Interviewer: The target is a PspA-associated domain-containing protein, possibly a single domain of it: MIVRIFGDQQYRLDDDRHGPLNELDDAVVTAVERGDQAGYRERFDALLAFVRSNGTPLADDELIGSDVLLPPDDLTFDEAGREFNGEGLVPDPADA

The starting binder is a nanobody: EVQLVESGGGLVQPGGSLRLSCAASGFPVRRLLMAWFRQAPGKEREFVAESNKLGFTVYGASVVGRFTMSRDDSKNTVYLQMNSLRAEDTAVYYCAATARDPSGGFVRYWGQGTLVTVSS

Co-folded model of the target and the binder:
Amino acid sequence: MIVRIFGDQQYRLDDDRHGPLNELDDAVVTAVERGDQAGYRERFDALLAFVRSNGTPLADDELIGSDVLLPPDDLTFDEAGREFNGEGLVPDPADA
Amino acid sequence: EVQLVESGGGLVQPGGSLRLSCAASGFPVRRLLMAWFRQAPGKEREFVAESNKLGFTVYGASVVGRFTMSRDDSKNTVYLQMNSLRAEDTAVYYCAATARDPSGGFVRYWGQGTLVTVSS
């Protein structure tokens, strides 16, 4: 899978990493929904660290698009609260 | 399921502008990773732009500074504004949407494409 962090790099992760990625994304959403600002900061930092640690950076020749486009490191709790709206950073399931 | 219909393609002179539309149905575009791709005859499909749920948008190197992607959630539609068009921008332009697969991976839905021809 291809994950981009805005303002950073595009990363290739093995497809067996989508489970852990989805769990970290769900943890960020949960912190936002509960109004847990410190939990949000910790969990969003962990999500980005997971991508950077488990991913291999790609050059521009991997311009097939991303599966996930993550916001930048400095996305604040207030910005996240306005945008997440019960939906994760990973694209939602298309089927009901 | 997600269905995507592109429109707005046509013939335009070099240096001209054109706006493409991608009308989506079956799911709100604000919940998906939305993207534009293009394919010139005899070439591989090329990434043009992508925009996530939060509106962060990334462009391919060949189009950055000339193309702008946007959304209208009220119409469930995404747009691609193309300025300063060049002959090498001639292609079929595709809208794409990425969602989670029920098995936990990702699936991409594609429109049928709209032809843009940049010619004198």
């Amino acid at each position: 899978m291809i994950v981009r962090i805005f303002g950073d790099q595009q990363y290739r992760l093995d497809d067996d990493r989508h489970g852990p990625l989805n769990e970290l994304d769900d943890a960020v959403v949960t912190a936002v929904e509960r109004g847990d600002q410190a939990g949000y900061r910790e969990r969003f930092d962990a999500l980005l660290a997971f991508v950077r640690s488990n991913g291999t950076p790609l050059a521009d020749d991997e311009l097939i698009g991303s599966d996930v486009l993550l916001p930048p490191d400095d996305l604040t709790f207030d910005e996240a609260g306005r945008e997440f709206n019960g939906e994760g950073l990973v694209p939602d399931p298309a089927d009901a | 399921e997600v269905q995507l219909v592109e429109s707005g393609g046509g013939l335009v002179q070099p240096g001209g502008s054109l706006r493409l539309s991608c009308a989506a149905s079956g799911f709100p575009v604000r919940r998906l990773l939305m993207a534009w791709f293009r394919q010139a005859p005899g070439k591989e499909r090329e990434f043009v732009a992508e925009s996530n749920k939060l509106g962060f948008t990334v462009y391919g190197a060949s189009v950055v500074g000339r193309f702008t992607m946007s959304r209208d959630d009220s119409k469930n539609t995404v747009y691609l504004q193309m300025n300063s068009l060049r002959a090498e921008d001639t292609a079929v332009y595709y809208c794409a949407a990425t969602a989670r697969d029920p098995s936990g991976g990702f699936v991409r839905y594609w429109g049928q494409g709209t032809l843009v021809t940049v010619s004198s």

Where do they meet?

Designer: With each chain numbered sequentially, not by an antibody scheme, the binder's framework F37 and F47 cover target L63 to G65. In CDR2, L54 and F56 meet a largely hydrophobic patch around target F6, P71 and F84. Binder R31 and K53 form salt bridges with target D92, while in CDR3, R108 pairs with target D67 and R100 holds the backbone of the target's tail. All structures and binding outcomes here are computational estimates, and none has been measured.

Interviewer: What does G26L/L32H do in CDR1?

Designer: The candidate is about level by the score, so the starting sequence remains the working design. L26, like the glycine, only grazes target A94. H32 turns a marginal contact with target D92 into packing and a hydrogen bond to its backbone, but binder F27 and R31 lose contacts with the same tail, which may cancel the gain.

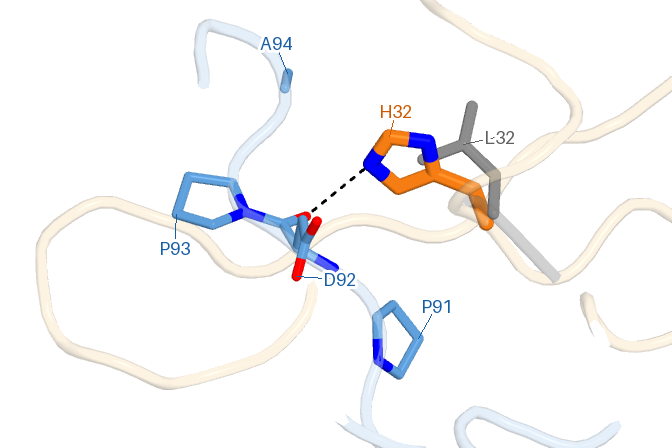
L32H, with the old side chain in gray, the new one in orange and target P91, D92, P93 and A94 in blue. Dashes in these pictures mark polar contacts in a single prediction; a bond that most other predictions lack is treated as absent in the text.

Interviewer: And F106P, in CDR3?

Designer: It is a better predicted binder and becomes the working design. Proline keeps the phenylalanine's contacts with target M1 and D67 but gives up V68 and P91. The contacts don't explain the gain, though proline's restricted backbone might suit this loop.

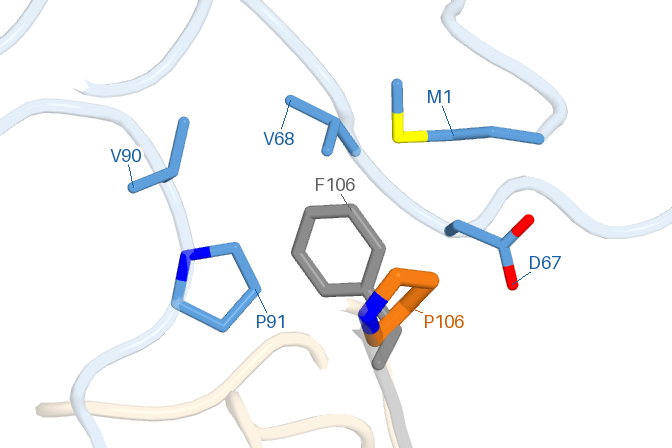
F106P beside target M1, D67, V68, V90 and P91.

Interviewer: How about N52I/Y59F in CDR2?

Designer: That is expected to be a weaker binder and is set aside. Isoleucine still touches target L69, but its side chain cannot make asparagine's hydrogen bond to that backbone. Binder E50 also loses its salt bridge to target R4. Position 59 only skims target L63 either way, so N52I seems the likelier cause.

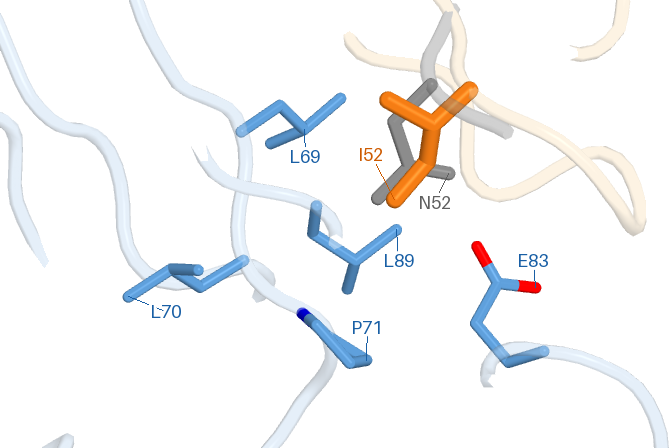
N52I near target L69, P71, E83 and L89.

Interviewer: What comes of V58Y, also in CDR2?

Designer: Predicted binding is essentially unchanged, and the working design keeps valine. Valine rests against target R4, F6 and L69, whereas tyrosine engages only R4, so the larger side chain brings no wider contact.

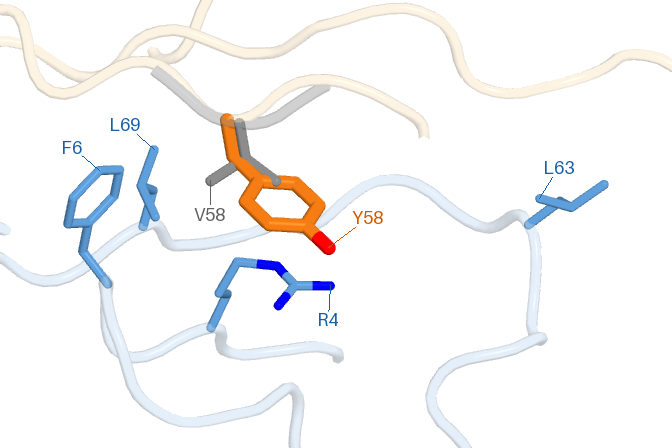
V58Y with target R4, F6, L63 and L69.

Interviewer: Suppose CDR3 takes T98G/R100F/P106N/R108Y.

Designer: The result is far inferior by the score and is dropped. G98 loses threonine's contact with target D67, and N106 loses proline's with target M1. F100 lies against target P91 without arginine's hydrogen bonds to the tail. Y108 still bonds to the backbone of target S66 but cannot form the salt bridge to D67. The pose shifts too, so the lost polar anchors are a plausible cause, but no single mutation can be blamed.

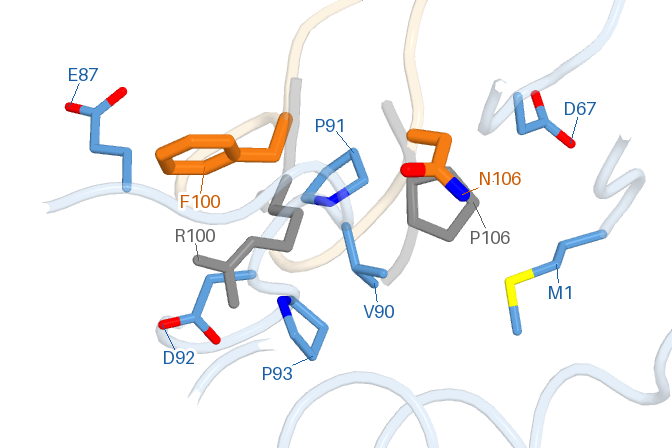
R100F and P106N among target M1, D67, P91 and D92.

Interviewer: What about K53A/F56H/V58L/Y59S across CDR2?

Designer: It is a much poorer predicted binder and is not kept. It cannot be placed reliably on the target, so its new contacts are unknown. In the working design, K53 bonds to the backbone of target G88 and V90 and pairs with D92, F56 and V58 cover the patch around target F6, and Y59 is peripheral. Removing that charge while making the ring at 56 more polar may undermine both areas.

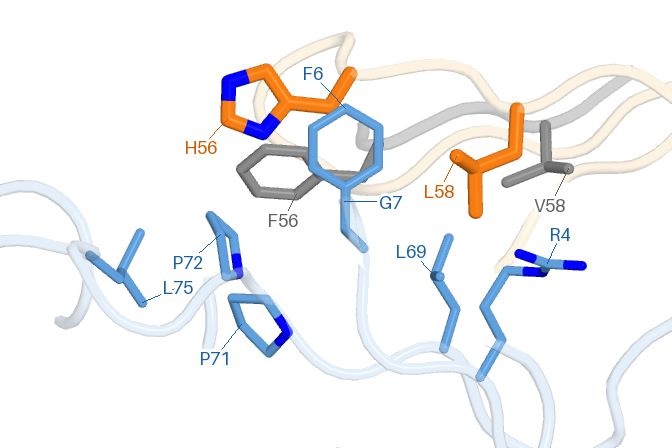
F56H and V58L with target R4, F6, L69, P71, P72 and L75.

Interviewer: How does R31L/L54M/Y59I/G104F fare, spanning all three loops?

Designer: It is inferior by the score, and the working design stands. L31 touches target E87 but loses arginine's salt bridge and backbone bond to D92. M54 trades target F84 for L75 and L89, and I59 loses a faint contact with target L63. F104 merely brushes target H18, without glycine's backbone bond to N22. The new hydrophobic contacts apparently do not repay the polar losses.

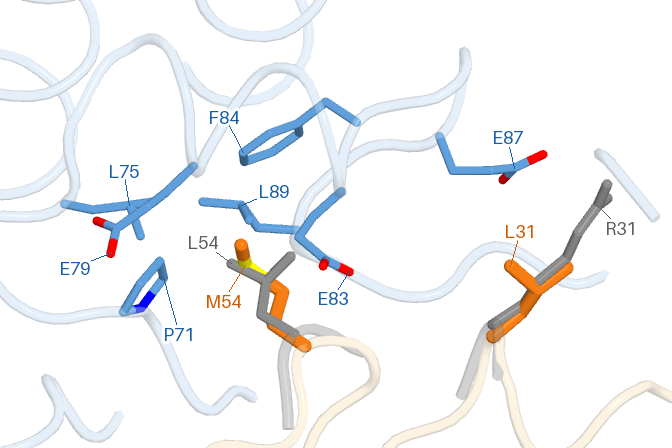
L54M and R31L near target P71, L75, E83, F84, E87 and L89.

Interviewer: And N52Y/K53Y/T57I/R100W, in CDR2 and CDR3?

Designer: This candidate is expected to bind more weakly and is left behind. Y52 adds contact with target L89 and P91 but loses the hydrogen bond to L69. Y53 keeps the bond to target G88 while losing V90 and the D92 salt bridge. W100 reaches target M1, H18 and V68 but gives up hydrogen bonds to P91 and D92, and position 57 stays marginal. Again, bulk seems a poor substitute for polar pairing.

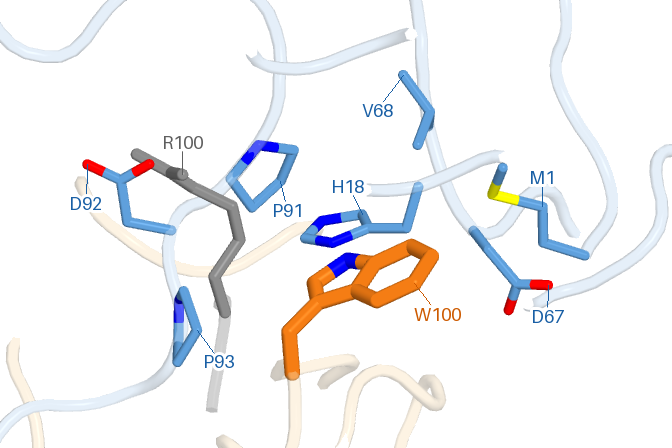
R100W with target M1, H18, V68, P91 and D92.

Interviewer: What happens with Y59E/R108E?

Designer: Predicted binding is much weaker, so neither mutation stays. Position 59 still hardly reaches target L63. At 108, the salt bridge to target D67 gives way to a negative charge beside that aspartate, making repulsion the likely explanation, although the mutation is not isolated.

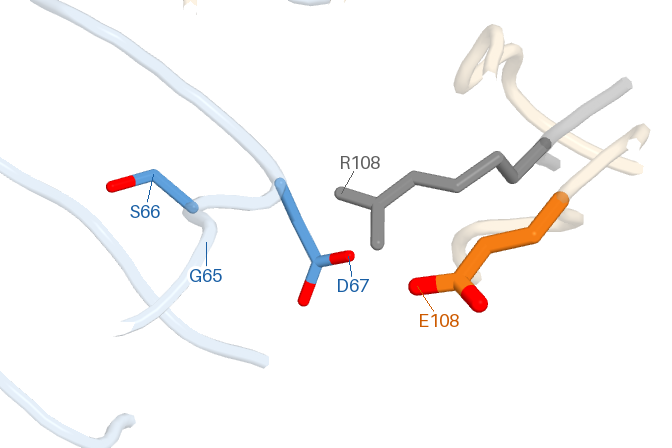
R108E beside target G65, S66 and D67.

Interviewer: What about L32N/S103T, in CDR1 and CDR3?

Designer: It is a far poorer predicted binder and is discarded. N32 loses leucine's light touch on target D92, and T103 loses serine's backbone hydrogen bond to target H18. Binder F27 and R31 also lose contacts with target D92, while binder K53 gains some with target E87 and L89. The direct changes look small for such a drop, so the loops may be settling differently.

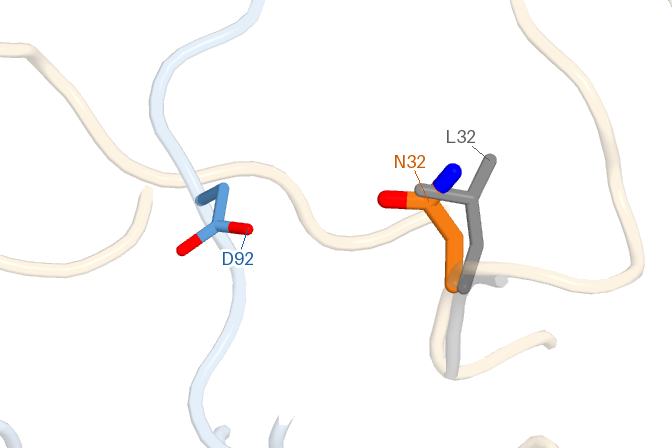
L32N and target D92.

Interviewer: How does S51H/V58Y/T98V/P106F do, in CDR2 and CDR3?

Designer: It is expected to be a stronger binder, and all four mutations enter the working design. The restored F106 adds target H18, V68, V90 and P91 to proline's M1 and D67, and V98 adds target P91 to threonine's D67. Y58 again narrows to target R4, and H51 loses serine's faint touch on target L69. Binder E46 and F47 gain contacts with target L63. Broader packing may help, but V58Y alone is neutral and proline beats phenylalanine at 106 in the starting background, so the credit belongs to the combination.

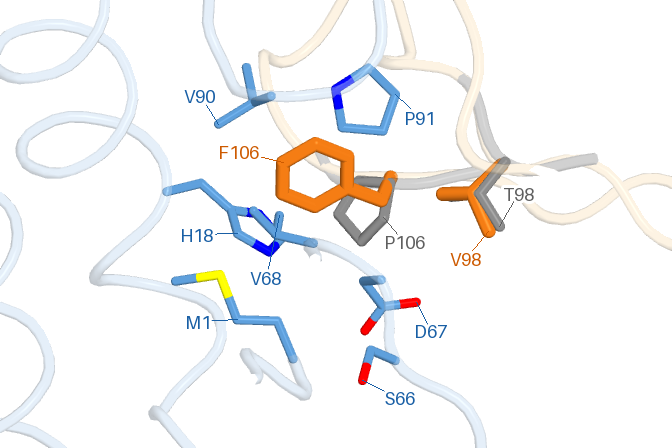
P106F and T98V among target M1, H18, D67, V68, V90 and P91.

Interviewer: And P28S/G104R, in CDR1 and CDR3?

Designer: This is superior by the score and becomes the working design. Position 28 has no stable target contact before or after, and R104 only grazes target H18, losing glycine's backbone bond to N22. Elsewhere, binder R31 gains a salt bridge to target E87 and binder R100 settles against target D92, while binder F27 and V98 lose some packing. The benefit may be indirect, through loop shape or added positive charge near an acidic target.

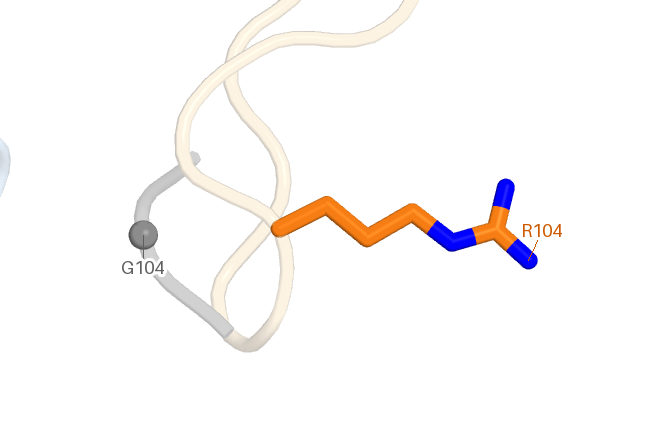
G104R, with the old binder laid onto the new pose and no target residue close enough to draw.

Interviewer: What follows from G26P/Y58G/P102T/Y109H, across the three loops?

Designer: It is a poorer predicted binder and is not adopted. Position 26 stays off the target, while 102 and 109 remain at the fringes of target H18 and A94. G58 loses tyrosine's packing against target R4, and binder E46 and F47 lose their recently gained contacts with target L63. Removing the side chain at 58 may loosen that edge.

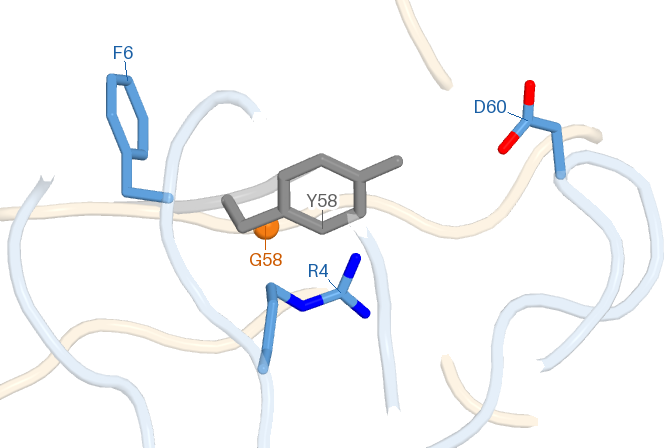
Y58G with target R4, F6 and D60.

Interviewer: How about R30Y/N52H/L54F/R108G?

Designer: Expected binding is far weaker, so the working design is unchanged. No dependable bound arrangement emerges, leaving only the old contacts as a guide. R30 and R108 pair with target E87 and D67, N52 bonds to the backbone of target L69, and L54 sits among target P71, E83, F84 and L89. Lost salt bridges and crowding in CDR2 could both contribute.

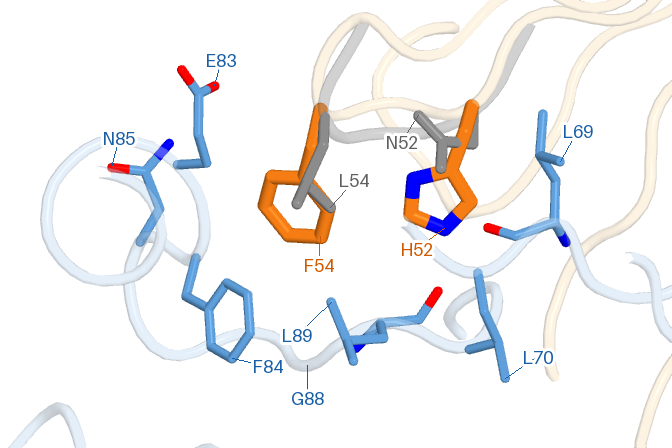
L54F and N52H laid onto the earlier design's pose, near target L69, E83, F84 and L89.

Interviewer: What does N52D/R108T give?

Designer: A candidate far inferior by the score, which is rejected. Its placement is too uncertain to read contacts from. Threonine cannot replace arginine's salt bridge to target D67, and aspartate lacks the amide donor that N52 may use toward the backbone of target L69. Both also make the binder more negative.

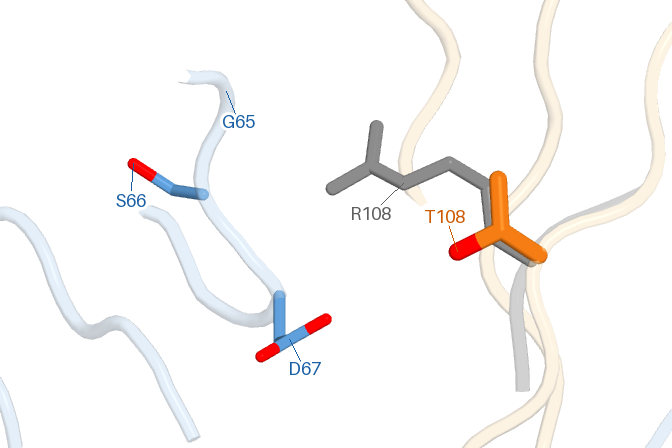
R108T laid onto the earlier design's pose, beside target G65, S66 and D67.

Interviewer: And E50N/K53E/L54Y/T57F, within CDR2?

Designer: It is expected to be a much weaker binder and is not carried forward. The model finds no convincing complex. In the working design, E50 hydrogen-bonds to target S66, K53 pairs with target D92, L54 occupies the hydrophobic patch and T57 scarcely meets target F6. The charge reversal at 53 is a reasonable suspect, though the other mutations may share the blame.

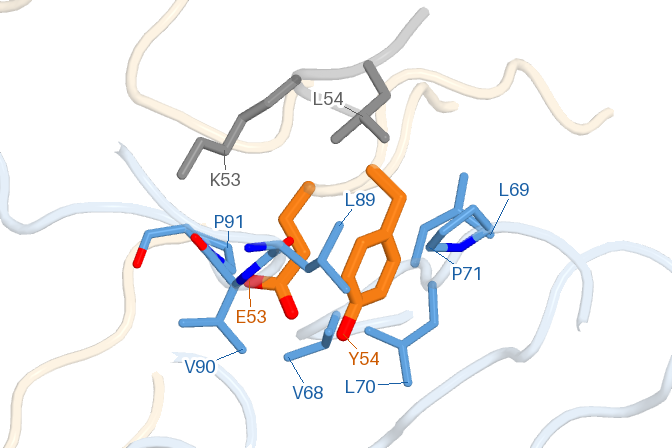
L54Y and K53E laid onto the earlier design's pose, near target L69, P71, L89, V90 and P91.

Interviewer: Which design is best overall?

Designer: The one carrying P28S/S51H/V58Y/T98V/G104R, with position 106 back at phenylalanine. It is a far better predicted binder than the start, and its interface is modelled with confidence.

Its sequence is: EVQLVESGGGLVQPGGSLRLSCAASGFSVRRLLMAWFRQAPGKEREFVAEHNKLGFTYYGASVVGRFTMSRDDSKNTVYLQMNSLRAEDTAVYYCAAVARDPSRGFVRYWGQGTLVTVSS

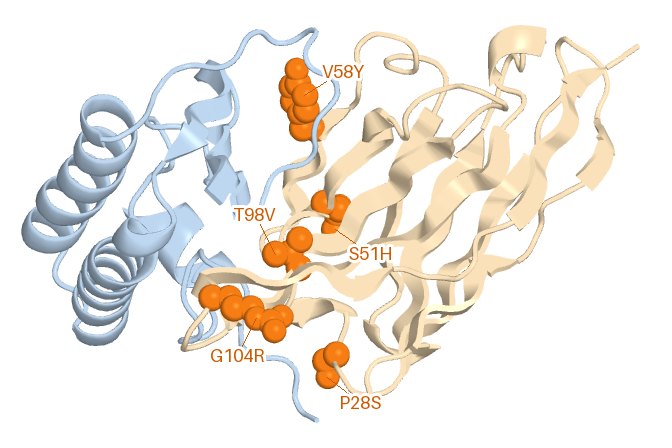
The whole final complex, with the target in pale blue, the binder in pale orange and side chains that differ from the start as orange spheres.

Interviewer: What does this target want from a binder?

Designer: The predictions favor positive side chains facing its acidic loops: binder R108 at target D67, R31 and K53 at target D92, and R30 and R31 at target E87. They also favor hydrogen bonds to the target's backbone, from the side chains of binder E50, N52, K53 and R108 and the main chain of R31 and R100.

Around those anchors, they favor hydrophobic cover, with binder L33, F37 and F47 along target L63 to L69, and binder L54 and F56 around target P71. Binder position 58 accepts valine or tyrosine, and 106 suits proline or phenylalanine depending on the accompanying mutations.

Most mutations come in groups, so these individual preferences are inferences. Still, the predictions argue against acidic residues at binder 52, 53 or 108, against glycine at 58, and against trading a salt bridge or backbone hydrogen bond for hydrophobic bulk.